# Editing an antibody against a bacterial UPF0033 domain-containing protein

The target is a bacterial UPF0033 domain-containing protein, possibly a single domain of a longer chain. The site recognized by this antibody Fv spans helices, strands and loops, mixing hydrophobic patches with charged residues.

Target sequence: MTSAKILDVRGLSCPEPAMLTREALLSLGKGTLIVLSDSATSCHNIERTGKLAGWKAEVADEDDHSYRITLTK

Starting antibody: VH: QVQLVQSGAEVKKPGSSVKVSCKASGYTFTSYNINWVRQAPGQGLEWMGWIYPRDDRTYYNPKFKGRVTITADKSTSTAYMELSSLRSEDTAVYYCARNDYGNRLAYWGQGTTVTVSS VL: DIVMTQSPDSLAVSLGERATINCRSSQSLGGLLGFYFLEWYQQKPGQPPKLLIYKASTRASGVPDRFSGSGSGTDFTLTISSLQAEDVAVYYCFHSFLNDYTFGGGTKVEIK

Modelled complex:
């Protein structure tokens, strides 16, 4: 199975979402990680964490309370 | 208050399909996943998959590859699980469950008994 | 694929005594990811499962203090410090780490 890995950090408080994202990216090394977030601040921090780790980041579903961040490397 | 109310018990023949419904109330239906979990008689819990109703994205347990389809109807706040090509070992209670925060399954439906027999 | 192995399969404990249930993963769940996405569920006869512990050690709302969770890496433990009659149930660990949505096999707890 080659489907993307999913990390659901909705409901978690700063800094947990970004911290867990970084740990997941290190564990994967490359591929696709989809991160589910429920705040703009968390979404921004996840996106930045991914880019600093050398991953391409794309954000979707910016419906005030629901964000999907797709990280690829 | 969050409630998940499932459809009634079903008796099915091998080779047929079953579609179980899960009507959600008490929260914003599109904001959380609906998971499906089954339990064969005398056995443990087995995760089947989830749907995110906002965009209909699904993720399935590979064990059920090609046999399970999970859908959602936003207009009725109802999720569905359809299992095809039924076998006797698919006899089980099927639960829907909503996550709360993170990936935890905080809210459960009452269960739907599906019996597959000749 | 991660397999979650629970032990024992069943456990008989006298009222007021300690019950200990173990859950072991087939692979290291190191770091925060394993800890944050490890949960325990309680299922009483004829009822759906109920969330008991999340983040390996945090009690869900309304769960009595006698329930506690601990562990890290590959080994996690649910402890009932003083078993009560209403604690007769099957207990399941659950892991939802990176698409690995896997229940342990369950541990049936009974009154001795």
């Amino acid at each position: 199975m080659t489907s993307a890995k999913i990390l659901d950090v909705r409901g978690l408080s700063c800094p947990e979402p970004a911290m867990l994202t970084r740990e997941a990216l290190l564990s994967l090394g490359k591929g696709t990680l989809i991160v589910l977030s429920d705040s703009a601040t968390s979404c921004h921090n996840i996106e930045r964490t991914g880019k600093l780790a050398g991953w391409k980041a794309e954000v979707a579903d910016e419906d005030d309370h629901s964000y999907r961040i797709t990280l690829t490397k | 208050q969050v409630q998940l109310v499932q459809s009634g018990a079903e008796v099915k023949k091998p080779g047929s399909s079953v579609k179980v419904s899960c009507k959600a109330s008490g929260y914003t239906f599109t904001s959380y996943n609906i998971n499906w979990v089954r339990q064969a008689p005398g056995q443990g819990l087995e995760w089947m998959g989830w749907i995110y109703p906002r965009d209909d994205r699904t993720y399935y347990n590979p064990k059920f590859k090609g046999r399970v389809t999970i859908t959602a109807d936003k207009s009725t706040s109802t999720a569905y699980m359809e299992l095809s090509s039924l076998r006797s070992e698919d006899t089980a209670v099927y639960y829907c469950a909503r996550n709360d925060y993170g990936n935890r399954l905080a809210y459960w439906g009452q269960g739907t008994t599906v019996t597959v027999s000749s | 694929d991660i397999v979650m192995t629970q032990s024992p399969d069943s456990l008989a404990v006298s009222l007021g005594e300690r019950a200990t249930i173990n859950c072991r993963s087939s692979q290291s769940l190191g770091g925060l990811l394993g800890f944050y996405f490890l949960e325990w569920y309680q299922q009483k006869p004829g009822q759906p499962p109920k969330l008991l512990i999340y983040k390996a050690s945090t009690r869900a709302s309304g769960v009595p203090d006698r329930f506690s969770g601990s562990g890290s890496g590959t080994d996690f433990t649910l402890t009932i410090s003083s078993l009560q009659a209403e604690d007769v149930a099957v207990y399941y660990c659950f892991h939802s780490f990176l698409n690995d949505y896997t229940f342990g096999g369950g541990t049936k707890v009974e009154i001795k």

HC and LC denote the antibody's heavy and light chains, each numbered sequentially along the sequence shown. All structures and binding effects here come from computation and would need experiments to confirm them.

At the start, the HC reaches target Ile6, Asp8, Arg10 and the stretch from Asp63 to Arg68. The LC meets target Ala4 to Leu7 and the helical surface from Glu16 to Ala24. Each candidate is made from the template, the best design so far, and compared with it.

## HC serine 31 to phenylalanine, aspartate 55 to tyrosine and arginine 57 to lysine

What do these edits in CDR-H1 and CDR-H2 do together?

They are predicted to diminish binding, so the starting design remains the template. HC Phe31 rests against target Asp63, giving up the serine's backbone hydrogen bond to target Arg10. HC Tyr55 replaces a salt bridge to target Arg68 with packing and hydrogen-bonds to target Glu62. HC Lys57 loses the arginine's faint contact with target Ala4 and Ile34, and HC Gly102 loses its backbone bond to target Arg10. No single edit can be blamed.

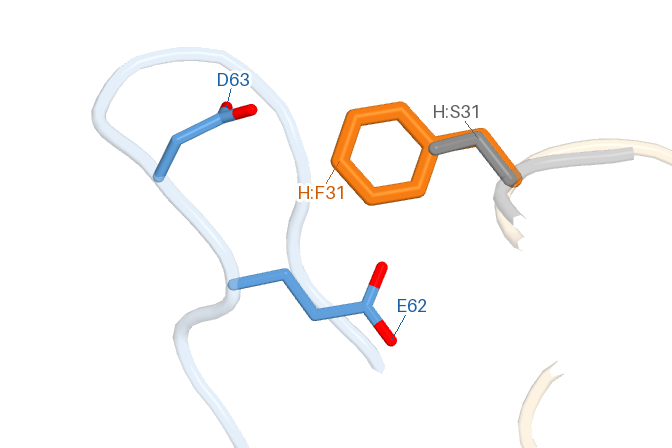
HC serine 31 to phenylalanine near target Glu62 and Asp63, with the old binder overlaid on the new pose, the old side chain gray, the new one orange and target residues blue. These views use one predicted model apiece and draw its polar contacts as dashes; the discussion ignores those that don't recur across predictions.

## HC serine 31 to phenylalanine, asparagine 33 to phenylalanine and aspartate 55 to tyrosine

How does the antibody fare with aromatic rings at all three positions?

Predicted affinity rises sharply, and this candidate becomes the template. Where HC Asn33 only grazed target Asp8 and Arg10, the phenylalanine lies against target Ile6 and Leu36. HC Tyr55 joins it on that hydrophobic patch, also contacting target Arg68 and hydrogen-bonding to Glu62. HC Phe31 keeps the backbone bond to target Arg10 and meets target Asp64, which gains a salt bridge to HC Arg54.

Covering the patch plausibly outweighs the hydrogen bonds lost at HC Gly102 and LC Asn99. However, this candidate differs from the previous one at both HC 33 and HC 57, so the comparison isolates neither.

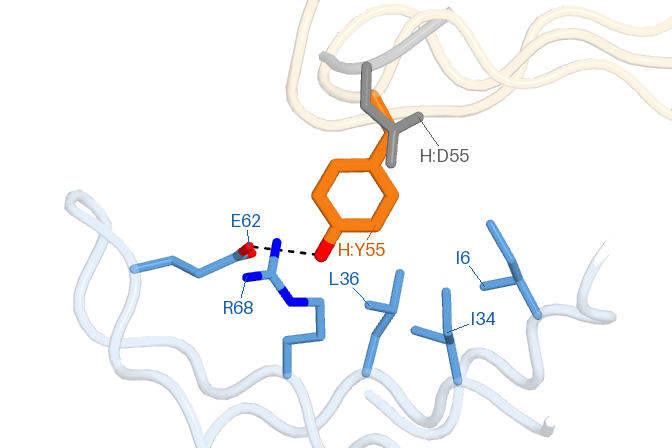
HC aspartate 55 to tyrosine, overlaid in the new pose among target Ile6, Ile34, Leu36, Glu62 and Arg68.

## HC asparagine 103 to arginine

Does a positive charge at this CDR-H3 position matter?

The edit is predicted to boost binding and is carried forward. Neither side chain touches the target consistently, so the contacts do not explain the gain.

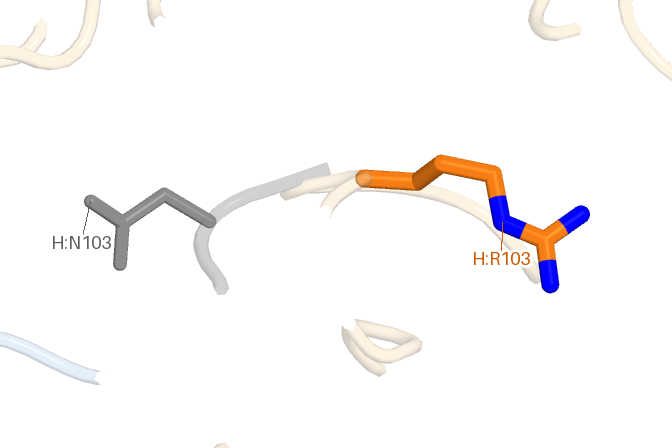
HC asparagine 103 to arginine, overlaid in the new pose, with no target residue near enough to draw.

## HC phenylalanine 33 to methionine, LC leucine 33 to alanine and LC aspartate 100 to glutamate

What follows from this combination across both chains?

Predicted affinity falls steeply, and the edits are dropped. HC Met33 only brushes target Ile6, Asp8 and Leu36, against which the ring sat closely. LC Ala33 makes a backbone hydrogen bond to target Glu23 but lacks the leucine's packing against target Met19, Leu20 and Glu23. LC Glu100 loses a marginal contact with target Lys5. Thinner hydrophobic contact on both chains is a likely cause, though the edits' shares are unknown.

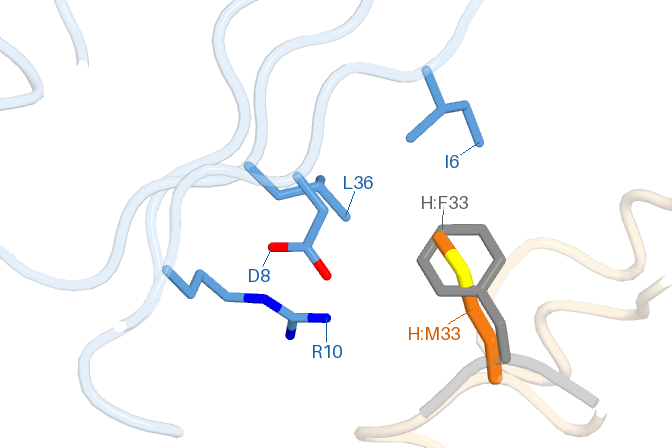
HC phenylalanine 33 to methionine beside target Ile6, Asp8, Arg10 and Leu36.

## HC tyrosine 52 to histidine

What happens with a smaller ring in this part of CDR-H2?

The candidate is predicted to bind far worse and is set aside. HC Tyr52 hydrogen-bonds to target Arg10 and leans on target Leu36. Histidine may be too short to do both, but the modelled complex is too uncertain to show its contacts.

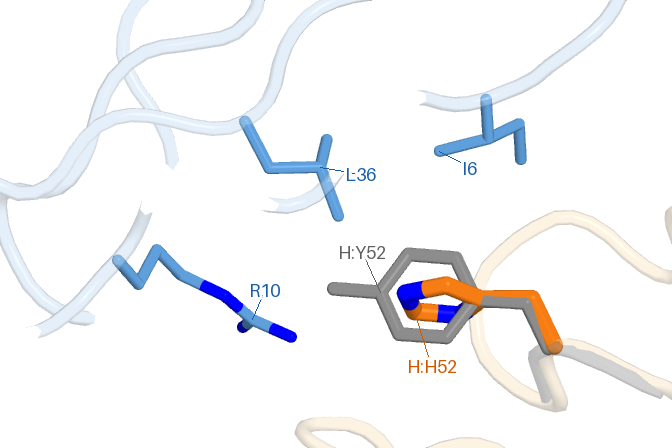
HC tyrosine 52 to histidine, laid onto the template's pose near target Ile6, Arg10 and Leu36.

## LC phenylalanine 37 to tryptophan

How does a larger ring in CDR-L1 affect binding?

Predicted affinity is essentially unchanged, and the template stays. Tryptophan contacts target Leu7 and Leu20 just as phenylalanine does, so the added bulk finds no new partner.

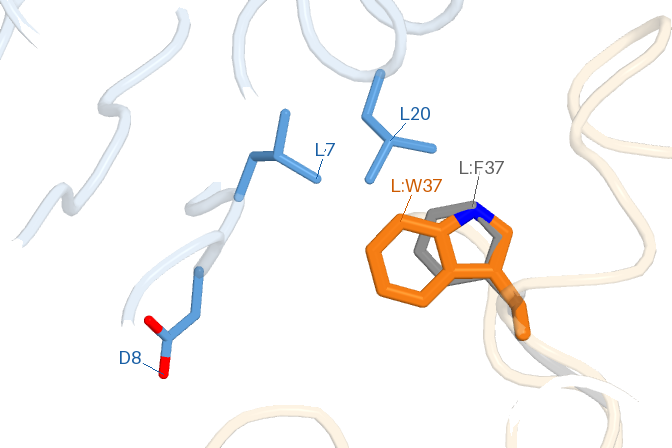
LC phenylalanine 37 to tryptophan beside target Leu7, Asp8 and Leu20.

## HC phenylalanine 33 to tyrosine

What does adding a hydroxyl to this ring do?

Predicted affinity decreases, so phenylalanine is kept. Close packing against target Ile6, Asp8 and Leu36 loosens to glancing contact, and new backbone hydrogen bonds from LC Leu32 and Leu33 to target Glu23 do not make up for it. The hydroxyl probably stops the ring from settling onto the largely hydrophobic patch.

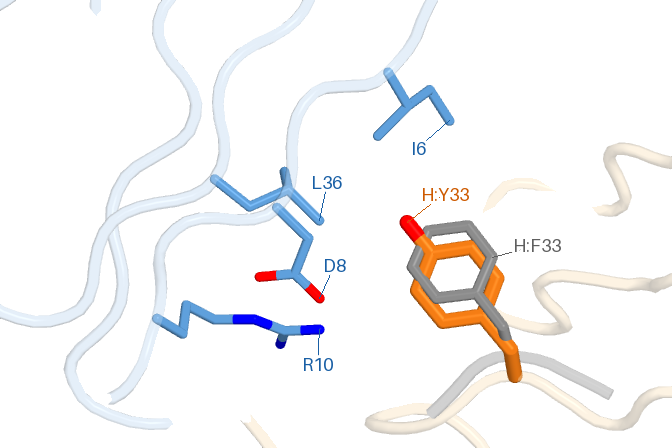
HC phenylalanine 33 to tyrosine with target Ile6, Asp8, Arg10 and Leu36.

## HC phenylalanine 33 to lysine, LC lysine 55 to tyrosine and LC phenylalanine 97 to threonine

Where does this rearrangement of charges and rings lead?

It is predicted to diminish binding greatly, and none of it is kept. In the template, HC Phe33 covers target Ile6, Asp8 and Leu36, LC Lys55 skims target Leu12 and Glu16, and LC Phe97 meets target Ala24 and Ser27. The candidate cannot be placed reliably on the target. A charge on the hydrophobic patch could be costly, but the LC edits may also contribute.

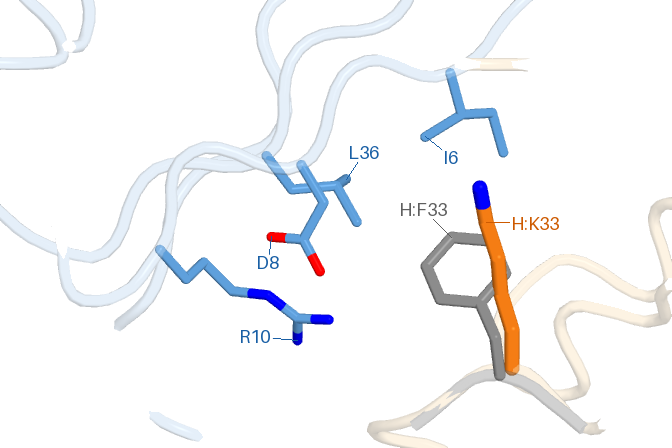
HC phenylalanine 33 to lysine, laid onto the template's pose near target Ile6, Asp8, Arg10 and Leu36.

## HC arginine 54 to glycine

What is the effect of removing this CDR-H2 side chain?

Predicted affinity falls a long way, and arginine stays. HC Arg54 forms salt bridges with target Glu62, Asp63 and Asp64, whereas glycine makes no lasting contact. Attraction to this acidic cluster appears to outweigh any repulsion from nearby target Arg10.

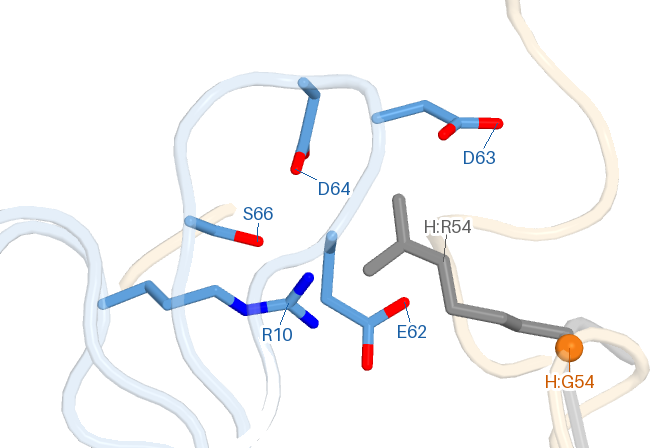
HC arginine 54 to glycine among target Arg10, Glu62, Asp63, Asp64 and Ser66.

## LC phenylalanine 97 to tyrosine

Does a hydroxyl on this CDR-L3 ring make a difference?

The candidate is predicted to bind about as well as the template and does not replace it. The ring keeps its contact with target Ser27 and loses that with Ala24, while LC Gly31 gains a backbone hydrogen bond to target Glu23. These small changes may cancel.

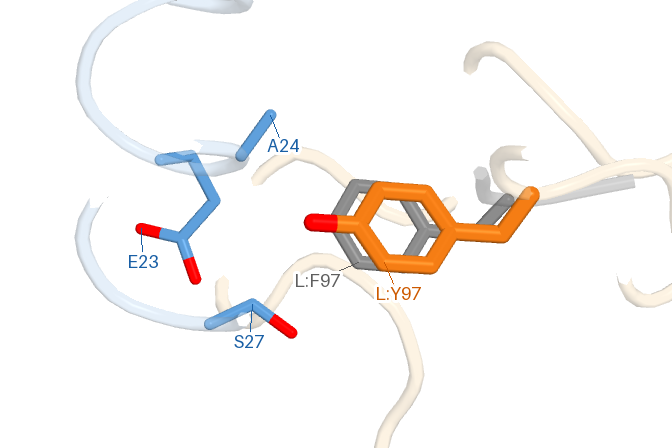
LC phenylalanine 97 to tyrosine near target Glu23, Ala24 and Ser27.

## HC tyrosine 55 to aspartate

What happens when the starting residue returns?

The reversal is predicted to diminish binding, so tyrosine remains. Aspartate restores the salt bridge to target Arg68 but gives up the hydrogen bond to Glu62 and the packing across target Leu36, Glu62 and Arg68. HC Arg57 also comes near the like charge of target Arg68. Tested alone here, the ring's broad contact seems worth more than the charge pair.

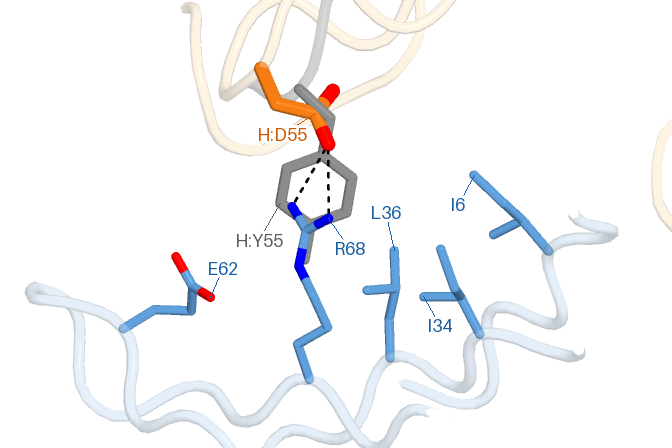
HC tyrosine 55 to aspartate with target Ile6, Ile34, Leu36, Glu62 and Arg68.

## LC phenylalanine 37 to valine

How does a small branched side chain compare with the ring?

Predicted affinity increases, making this candidate the template. LC Val37 has no persistent target contact, whereas the ring touched target Leu7 and Leu20. Its neighbours adjust: LC Leu32 gains packing against target Glu16 and Leu20 and a backbone hydrogen bond to Glu23, while LC Tyr36 leaves target Glu16 and LC Leu33 leaves target Met19. Valine may let CDR-L1 settle in a way that neither phenylalanine nor tryptophan allows.

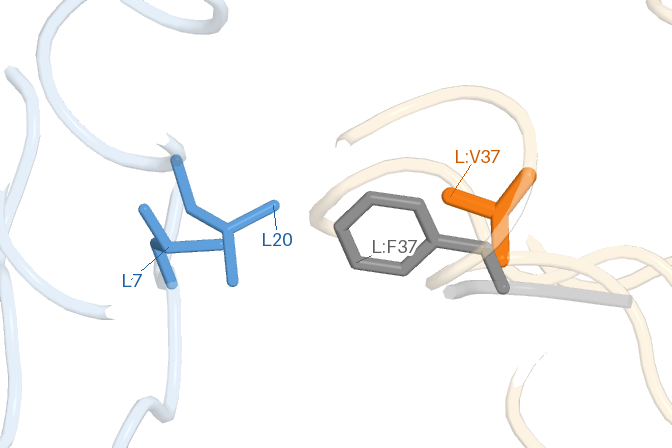
LC phenylalanine 37 to valine beside target Leu7 and Leu20.

## HC arginine 54 to tyrosine

What comes of exchanging this charge for a polar ring?

The candidate is predicted to bind much worse and is discarded. HC Tyr54 lies against target Glu62 and Asp64 and hydrogen-bonds to Glu62 and the Asp63 backbone, but the salt bridges to target Asp63 and Asp64 are gone. Together with the glycine result, this suggests that filling the space cannot substitute for positive charge.

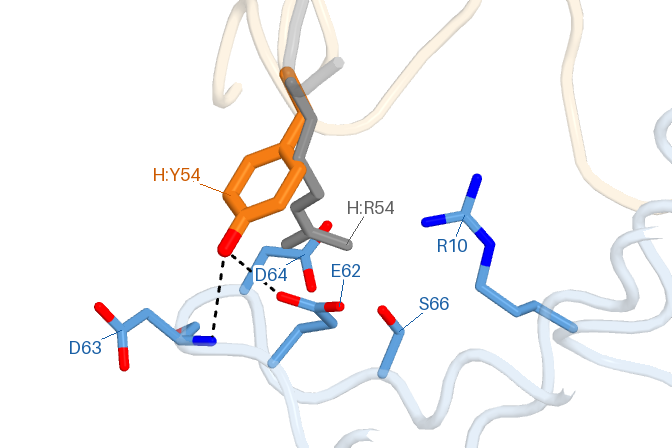
HC arginine 54 to tyrosine among target Arg10, Glu62, Asp63, Asp64 and Ser66.

## HC tyrosine 55 to tryptophan

What does a broader aromatic surface do here?

Predicted affinity holds about level, and the template keeps tyrosine. Tryptophan preserves the hydrogen bond to target Glu62 and the packing against Leu36, Glu62 and Arg68, and it also reaches target Ile6 and Ile34. Either ring seems to meet this position's needs, and extra contact brings no clear gain.

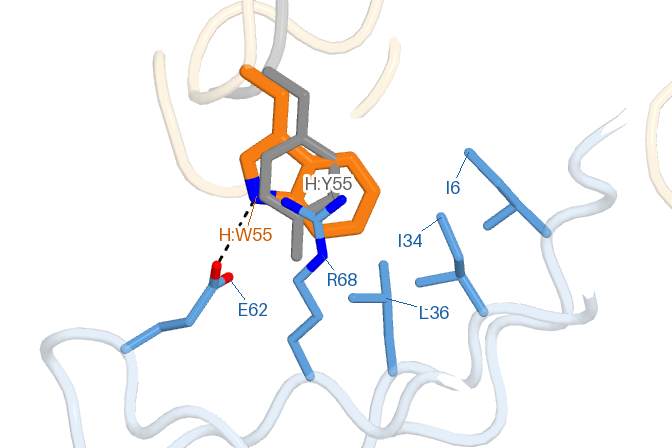
HC tyrosine 55 to tryptophan with target Ile6, Ile34, Leu36, Glu62 and Arg68.

## HC tyrosine 101 to aspartate

How does an acidic residue fare at this CDR-H3 position?

Predicted affinity decreases sharply, and the edit is left out. HC Tyr101 rests against target Arg10 and Gly11. Aspartate forms no salt bridge with that arginine. Instead, the antibody sits differently, with a hydrogen bond between the backbones of HC Asp101 and target Ser13. The ring may help hold the original orientation.

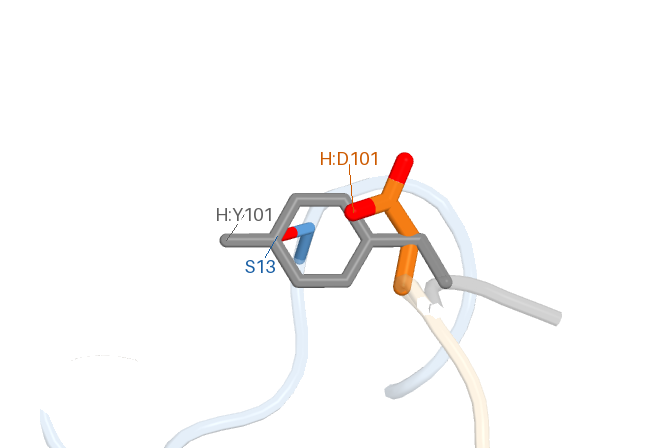
HC tyrosine 101 to aspartate, overlaid in the new pose near target Ser13.

## The resulting design

The best design overall is the candidate that introduces LC phenylalanine 37 to valine. It also carries HC serine 31 to phenylalanine, asparagine 33 to phenylalanine, aspartate 55 to tyrosine and asparagine 103 to arginine. It is predicted to bind far better than the starting antibody, with a confidently modelled interface.

Final antibody: VH: QVQLVQSGAEVKKPGSSVKVSCKASGYTFTFYFINWVRQAPGQGLEWMGWIYPRYDRTYYNPKFKGRVTITADKSTSTAYMELSSLRSEDTAVYYCARNDYGRRLAYWGQGTTVTVSS VL: DIVMTQSPDSLAVSLGERATINCRSSQSLGGLLGFYVLEWYQQKPGQPPKLLIYKASTRASGVPDRFSGSGSGTDFTLTISSLQAEDVAVYYCFHSFLNDYTFGGGTKVEIK

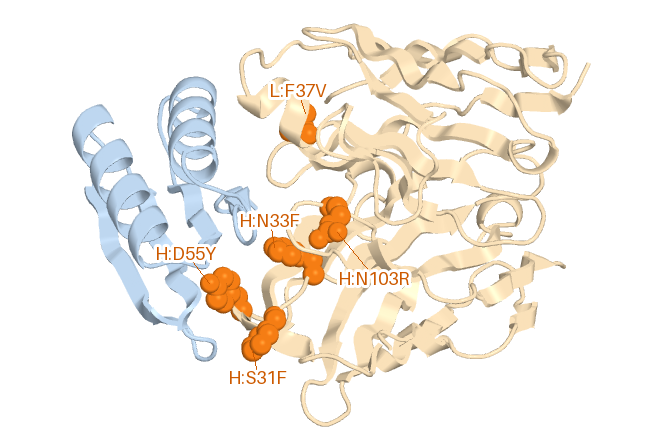
The whole final complex, with the target pale blue, the antibody pale orange and side chains that differ from the start as orange spheres.

## What this target wants from a binder

The predictions favor aromatic cover over target Ile6 and Leu36: phenylalanine at HC 33, tyrosine at HC 52, and tyrosine or tryptophan at HC 55, where the side chain also hydrogen-bonds to target Glu62. They favor arginine at HC 54, facing target Asp63 and Asp64, and tyrosine at HC 101, against target Arg10 and Gly11.

Along the target helix, LC Leu32 and Leu33 supply packing and backbone hydrogen bonds to target Glu23, and valine is preferred to a ring at nearby LC 37. LC 97 accepts phenylalanine or tyrosine. HC Arg103 is favored for reasons the contacts leave open, while HC Phe31 is never tested alone.

The predictions argue against removing the charge at HC 54, replacing the plain ring at HC 33 with a more polar side chain, shrinking HC 52 to histidine, or putting aspartate at HC 55 or HC 101, even with a target arginine close by.